Designing a minibinder against a CheW-like domain-containing protein

Target, a CheW-like domain-containing protein from Cyanophyceae: MVTSSTQADFFRVQLYPAGANSLAQTRLLIPLDNMLEVMTLPRQAICPVPGVAPGVLGVTNQRGQLIWVVDRRSPKGLGTSAARPNPQEKLTVVLLSQGDGGQVGFVVSQLEGIAPFDLGVAAPVATAWQGFYPHCDRQLVRGPEKGFTLAMAHLSQYLQGTLVNQ

Starting binder: GKKVSLKDIAGKKIDDITEEERKQYVDFFKKEYGDNPRFKELIKALDKYKDKPNMINIIIKLLAEQIQEYLNQ

Here is the predicted structure of the unmutated complex.
């Protein structure tokens, strides 16, 4: 029996904050198996590491395991990660699998829910969006909203370039 | 008694939520917040994905966090 394999369920995530103009109309779509946990971390729980890309906040110790925390909610120059951290600021962090047993935390604005999407109408991430969703392989457009699907291979490539950035 | 603590739920590691706790938390959220428009879509997801325990655990933690924030406004 052939079942439809184009329909898949995703966590629907608001990566960019509501005030981020057209980026606020976009969503990160995380496959169910990639989402390990959602947590709230105070900024002070993240230890900065020298020599990483600007969007890498550092590492946090979660139950004896060091986890990189990445914050790409703002385009470079909008300043959410850079100048004057409020150590009591609470960050929503989604914990993602890297596929090799590793874990990485992504700061998001909100985890909104779970929704099905039809991958049969999805397209590769358009060039205009690749800088904002480098960890994603497909996009969907539904009215004013655009969804970008996380993919393990793209996440791994993104992290290698981000964590080892010159 | 056996009360549901939103802070405890939000702080639990997903793998530490037992089947019995999961059922308790789902029933609690449906009863106390099932008619609240702010949480309606997340609560509907509890029914939709009832056969996927890890996903239910993630939704439970998300509900606990969002309701805490709602109550602290």
């Amino acid at each position: 029996m052939v079942t439809s394999s184009t329909q898949a369920d995703f966590f629907r995530v608001q990566l960019y904050p509501a005030g981020a103009n057209s980026l606020a109309q976009t969503r990160l779509l995380i496959p169910l198996d990639n989402m390990l946990e959602v947590m709230t971390l105070p900024r002070q729980a993240i230890c900065p590491v020298p020599g990483v890309a600007p969007g890498v906040l550092g590492v946090t110790n979660q139950r004896g395991q060091l986890i990189w925390v990445v914050d790409r909610r703002s385009p470079k120059g909008l300043g959410t990660s850079a100048a004057r951290p409020n150590p009591q600021e609470k960050l929503t962090v989604v914990l993602l699998s890297q596929g090799d047993g590793g874990q990485v935390g992504f700061v998001v604005s909100q985890l909104e829910g779970i929704a099905p999407f039809d991958l049969g109408v999805a397209a590769p991430v358009a060039t205009a969006w690749q800088g904002f969703y480098p960890h994603c392989d497909r996009q969907l457009v539904r009215g004013p909203e655009k969804g970008f699907t996380l993919a393990m291979a793209h996440l791994s490539q993104y992290l290698q370039g981000t964590l080892v950035n010159q | 008694g056996k009360k549901v603590s939103l802070k405890d739920i939000a702080g639990k590691k997903i793998d530490d939520i037992t089947e019995e706790e999961r059922k308790q938390y789902v029933d609690f959220f449906k009863k106390e917040y099932g008619d609240n428009p702010r949480f309606k879509e997340l609560i509907k997801a509890l029914d939709k994905y009832k056969d996927k325990p890890n996903m239910i655990n993630i939704i439970i933690k998300l509900l606990a966090e969002q309701i805490q924030e709602y109550l602290n406004q």

All structures and binding effects described here were predicted by a model, not measured in a laboratory.

Design 1. K12F/K48I/Q66F put hydrophobic side chains into a loop, helix 3 and helix 4 of the starting binder. This first baseline had no reliable placement on the target, so its contacts were unknown. The design ranked worse. Its own placement was also uncertain, leaving no structural explanation.

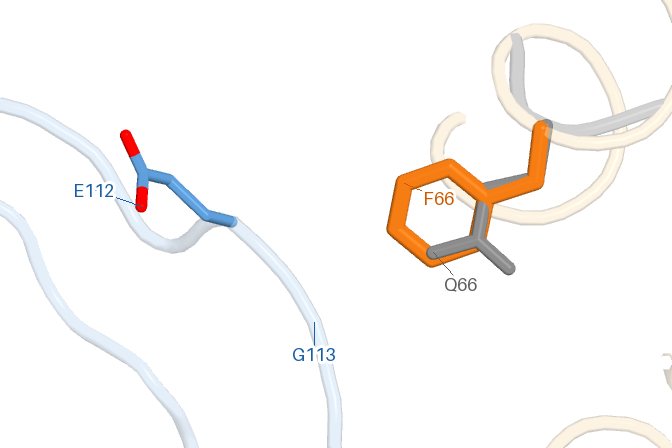
Q66F near target Glu112 and Gly113, with the old binder overlaid on the new pose (old side chain gray, new orange, target residues blue). The close-ups each come from a single predicted structure, whose polar contacts are dashed; only those that persist from model to model count as bonds in the text.

Design 2. L42I/Y49F/N54M changed residues of unknown contacts in binder helices 3 and 4. The combination was predicted to be deleterious. It removed a hydroxyl and an amide, but without a trustworthy complex their role could not be judged.

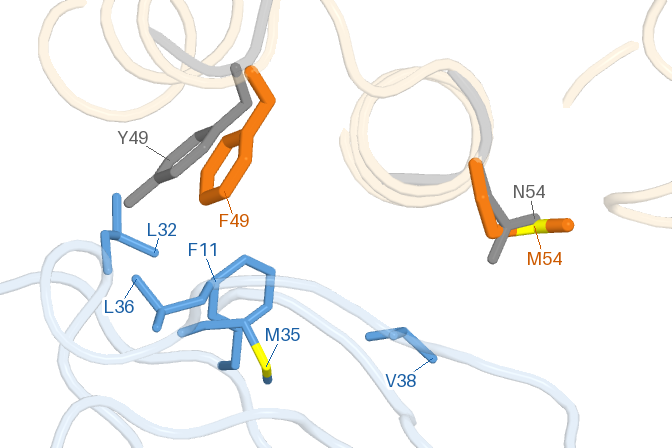
Y49F/N54M near target Phe11, Leu32, Met35, Leu36 and Val38, with the old binder overlaid on the new pose.

Design 3. I14W/I58P replaced isoleucines in a binder loop and helix 4, neither with a known partner. Predicted affinity was lower. The binding mode stayed unresolved, though proline, which lacks a backbone NH, may have disturbed the helix.

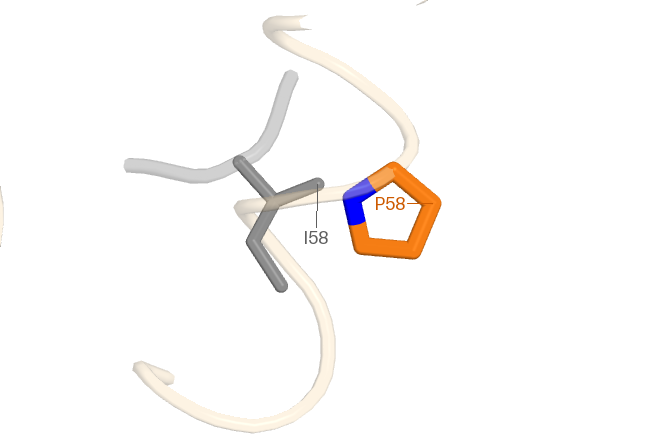
I58P, with the old binder overlaid on the new pose and no target residue near enough to draw.

Design 4. M55Q/K61F made one site in binder helix 4 polar and another aromatic; neither had defined contacts. It ranked worse than the baseline, and no dependable placement emerged to suggest why.

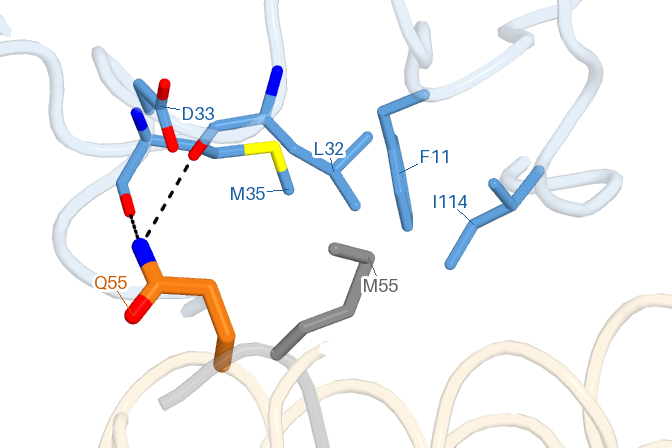
M55Q with target Phe11, Leu32, Asp33, Met35 and Ile114.

Design 5. L62I/Q66M altered binder residues a turn apart in helix 4, their partners likewise unknown. The design ranked far better and became the baseline. Ile62 nestled against target Phe11, Val38 and Leu111, while Met66 lay against target Leu111 and Glu112. Together they probably matched a hydrophobic patch on the target's strands, though neither mutation was tested alone.

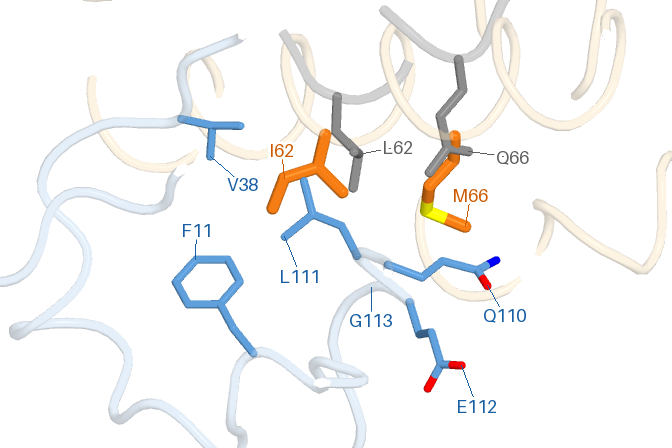
L62I/Q66M with target Phe11, Val38, Gln110, Leu111, Glu112 and Gly113.

Design 6. E41S/M55L changed Glu41 in helix 3, which grazed target Ile114, Ala115, Pro116 and Arg142, and Met55, which rested on target Phe11 and Leu32. Predicted affinity was much higher, and both mutations joined the baseline. Ser41 hydrogen-bonded to the backbone of target Ile114, and Leu55 kept methionine's partners. A small hydroxyl may have suited that backbone, and leucine may have filled its site with less flexibility.

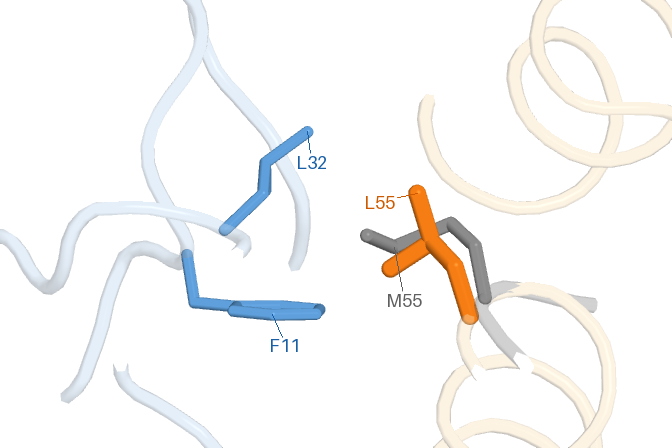
M55L with target Phe11 and Leu32.

Design 7. In D16E/R38V/E65D, the original loop residue Asp16 formed a salt bridge with target Arg63, and Arg38 in helix 3 brushed target Gln110. Glu65 in helix 4 hydrogen-bonded to target Thr40 and Thr92 and leaned on Leu111. The design ranked far worse. None of the replacements held a steady contact, and binder Ser41 lost its hydrogen bond. Aspartate may have been too short at position 65, although the other mutations could have contributed.

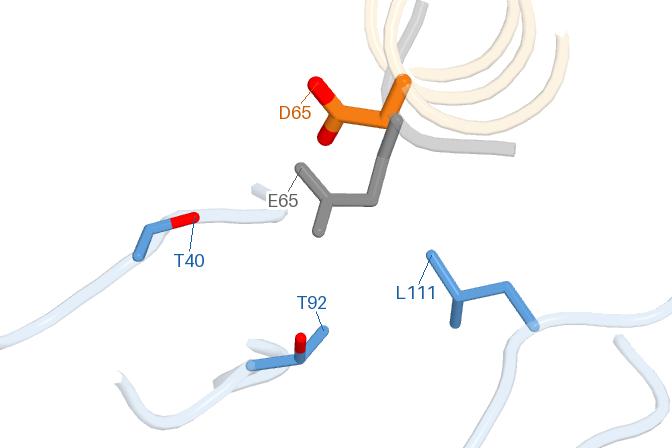
E65D with target Thr40, Thr92 and Leu111.

Design 8. K13N/L55K replaced loop residue Lys13, which hydrogen-bonded to target Gln62 and lay along Arg63, and Leu55, which covered target Phe11 and Leu32. The pair was predicted to be deleterious. Asn13 hydrogen-bonded to target Arg63, while Lys55 kept target Leu32 and gained a salt bridge to Asp33. Binder positions 55 and 58 both lost target Phe11, and binder Ile14 and Asp16 lost polar links, probably outweighing those gains.

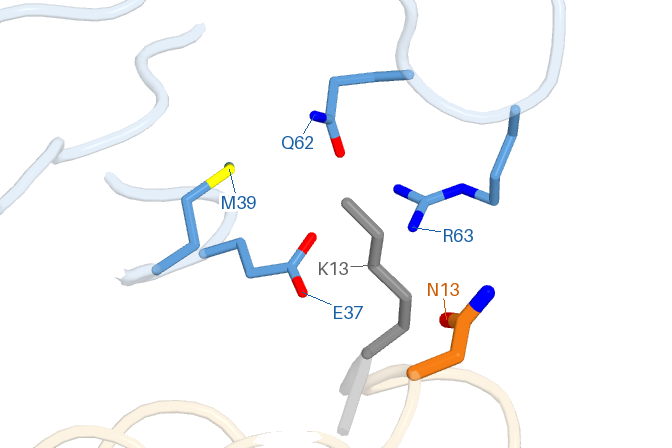
K13N with target Glu37, Met39, Gln62 and Arg63.

Design 9. L55V/K61E changed the same leucine on target Phe11 and Leu32, plus binder Lys61, which paired with target Glu37 and hydrogen-bonded to the Val38 backbone. Predicted affinity was much lower. Val55 only skimmed its partners, and Glu61 retained just a faint touch on target Val38. Valine was probably too short, and glutamate may have been repelled by target Glu37.

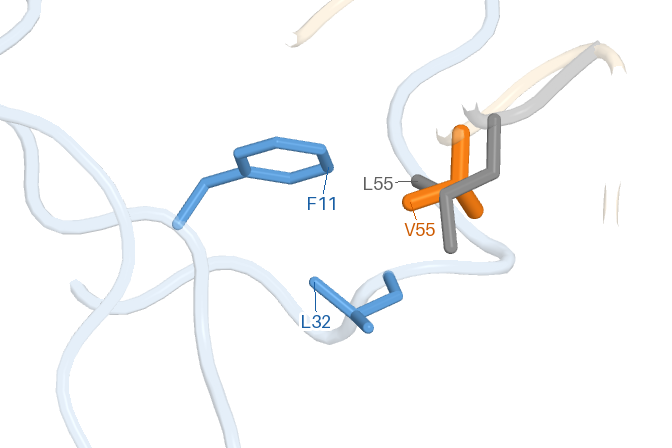
L55V with target Phe11 and Leu32.

Design 10. S41A/K48R/I62H involved Ser41, bonded to the target's Ile114 backbone; Lys48, salt-bridged to target Asp9; and Ile62, seated among target Phe11, Val38 and Leu111. It ranked far worse. The binder shifted, none of the new residues made lasting contact, and its Lys13 and Ile14 lost hydrogen bonds. Polar histidine plausibly fitted the hydrophobic patch poorly, but losing the serine hydroxyl or the salt bridge could also have mattered.

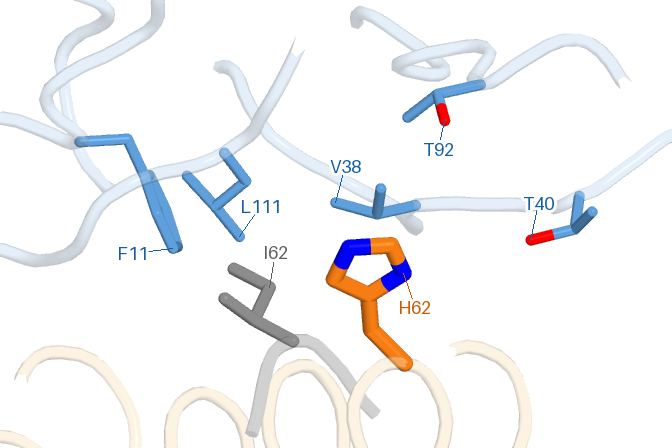
I62H with target Phe11, Val38, Thr40, Thr92 and Leu111.

Design 11. R38K/E65I/I67V changed Arg38, at the fringe of target Gln110; Glu65, which engaged target Thr40, Thr92 and Leu111; and Ile67 in helix 4, which had no stable partner. The set was predicted to be beneficial and became the baseline. Lys38 grazed target Glu112, and Val67 stayed off the interface. Ile65 settled against target Val38 and Leu111, and binder Lys61 also closed onto Val38. Extending the hydrophobic surface may have been worth more than glutamate's hydrogen bonds.

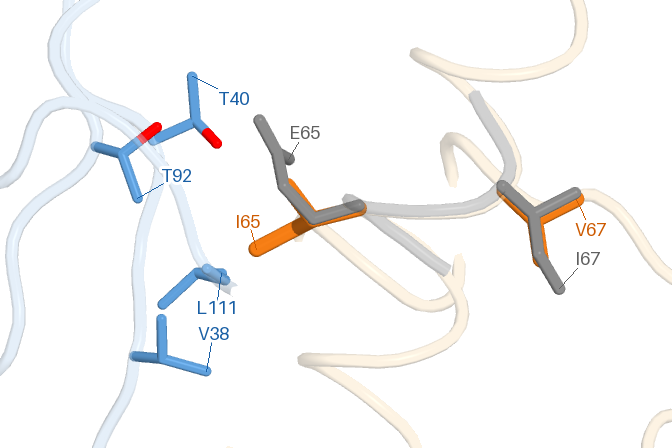
E65I/I67V with target Val38, Thr40, Thr92 and Leu111.

Design 12. K13R/I58Y replaced Lys13, which met target Gln62 and Arg63, and Ile58, which sat against target Phe11, Met35 and Leu36. The result ranked far worse than the baseline. Arg13 brought its positive charge close to target Arg63 and lacked the Gln62 bond, while Tyr58 exchanged target Phe11 for Glu37. Charge repulsion, poor fit of the bulky ring, or both could have been responsible.

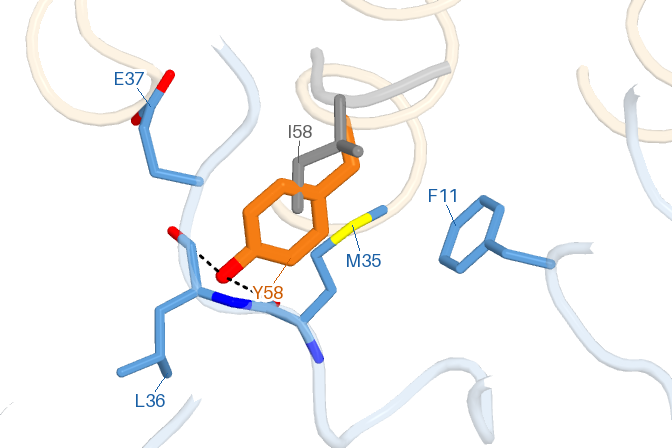
I58Y with target Phe11, Met35, Leu36 and Glu37.

Design 13. K61M/I65S altered Lys61, which held target Glu37 and Val38, and Ile65, which covered target Val38 and Leu111. Predicted affinity was lower. Met61 only brushed target Val38, Ser65 scarcely reached target Thr40 and Leu111, and the binder's loop contacts rearranged. Methionine could not supply lysine's charge, nor serine isoleucine's nonpolar bulk, so both probably contributed.

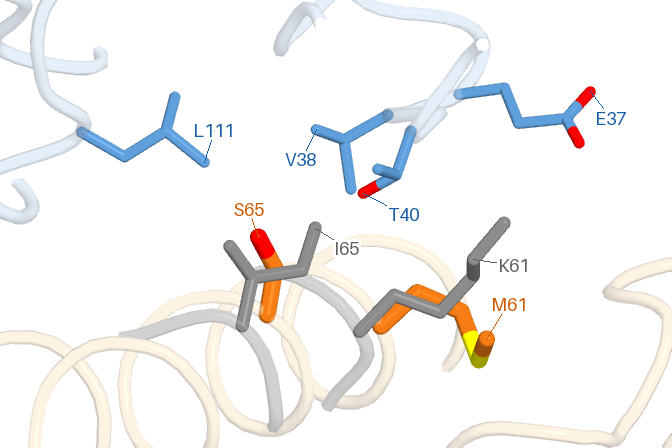
K61M/I65S with target Glu37, Val38, Thr40 and Leu111.

Design 14. K13P/K38E/D47E changed Lys13, beside target Gln62 and Arg63; Lys38, lightly touching target Glu112; and Asp47 in helix 3, without a steady partner. The combination was predicted to be neutral. Pro13 made only glancing contact with target Glu37 and Arg63, Glu38 still skimmed target Glu112, and Glu47 remained free. The hydrogen bond to target Gln62 therefore seemed dispensable. The baseline was retained.

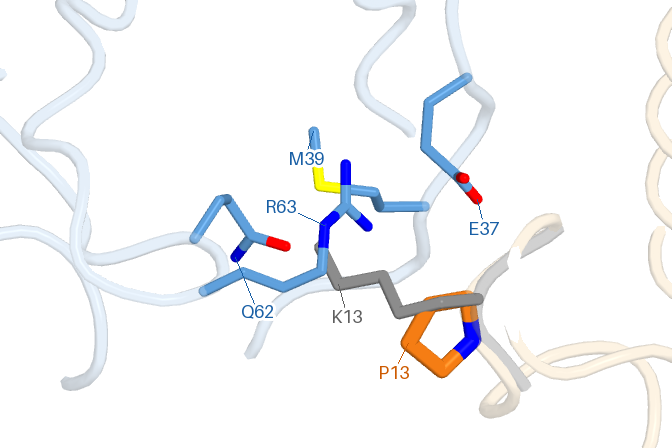
K13P with target Glu37, Met39, Gln62 and Arg63.

Design 15. K12Y/K13F/E69D replaced Lys12, which grazed target Glu37; Lys13, at target Gln62 and Arg63; and Glu69 in helix 4, which just reached target Thr92 and Gln110. It ranked about level with the baseline and was not kept. Tyr12 stayed marginal, Phe13 lay against target Arg63, and Asp69 lost contact. Binder Asp15 gained a salt bridge to that arginine. These sites appeared tolerant, though gains and losses might have cancelled.

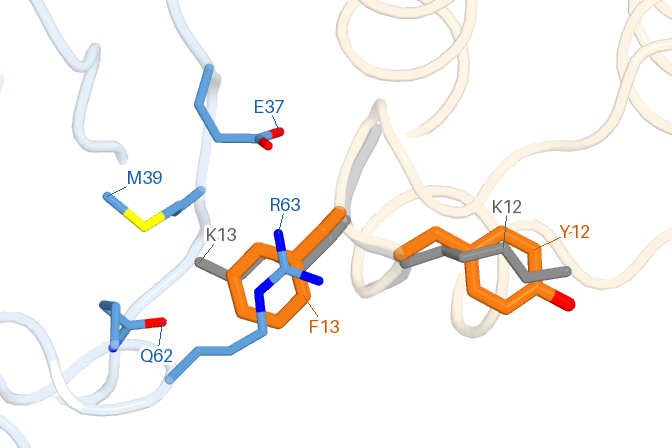
K12Y/K13F with target Glu37, Met39, Gln62 and Arg63.

Design 16. D16E/K38R lengthened the binder acid paired with target Arg63 and restored arginine where Lys38 brushed target Glu112. Predicted affinity was essentially unchanged, and the baseline stood. Both contacts persisted, and binder Asp15 also paired with Arg63. This suggested that D16E had not driven the loss in design 7, nor R38K the gain in design 11.

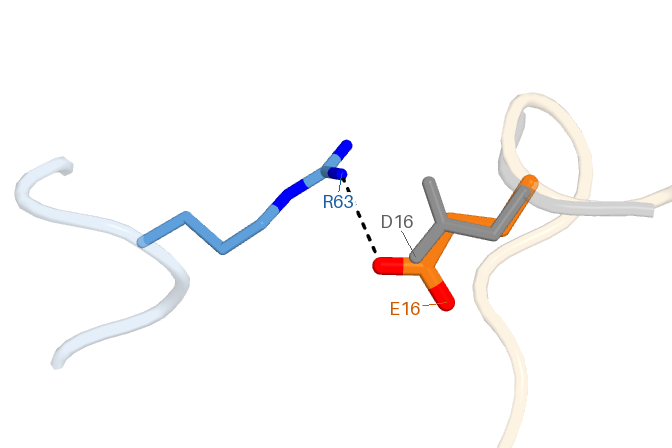
D16E with target Arg63.

Design 17. Y49H/I65S changed Tyr49 in helix 3, which hydrogen-bonded to target Asp9 and rested against Asp9 and Leu32, and Ile65, on target Val38 and Leu111. The design ranked worse. His49 kept only target Leu32, Ser65 had no steady contact, and binder Lys61 no longer pressed against Val38. Histidine may have lacked tyrosine's reach, and a second setback involving Ser65 supported a need for bulk there.

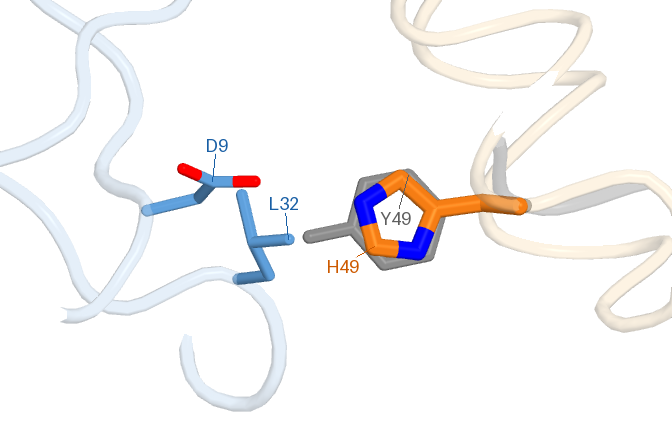
Y49H with target Asp9 and Leu32.

Design 11 was the best overall. Carrying R38K/E41S/M55L/L62I/E65I/Q66M/I67V, it ranked far better than the start and had a confidently predicted interface.

Final binder: GKKVSLKDIAGKKIDDITEEERKQYVDFFKKEYGDNPKFKSLIKALDKYKDKPNLINIIIKILAIMVQEYLNQ

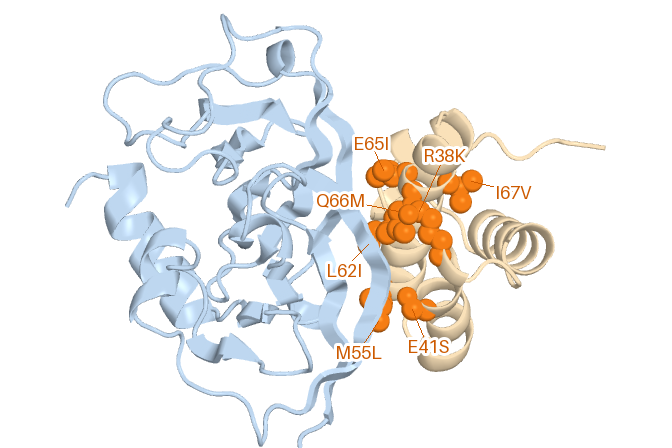
The final complex, with the target pale blue, the binder pale orange and side chains that differ from the start as orange spheres.

The predictions favored an aliphatic face on binder helix 4, made of Leu55, Ile58, Ile59, Ile62, Ile65 and Met66, over the target patch around Phe11, Leu32, Val38 and Leu111. Binder Leu42 extended it to target Gly113 and Ile114. Around this core they favored a small hydroxyl at binder position 41 for the target's Ile114 backbone, lysine at 61 for target Glu37 and the Val38 backbone, and Lys48 and Tyr49 for target Asp9. In the binder loop, the Ile14 backbone met target Glu37, and an acid at 16 met target Arg63.

The predictions disfavored designs with a short or charged residue at binder position 55, tyrosine or proline at 58, no positive charge at 61, histidine at 62, a short polar residue at 65, or arginine at 13. Because the mutations always came in groups, each single-position preference remained an inference.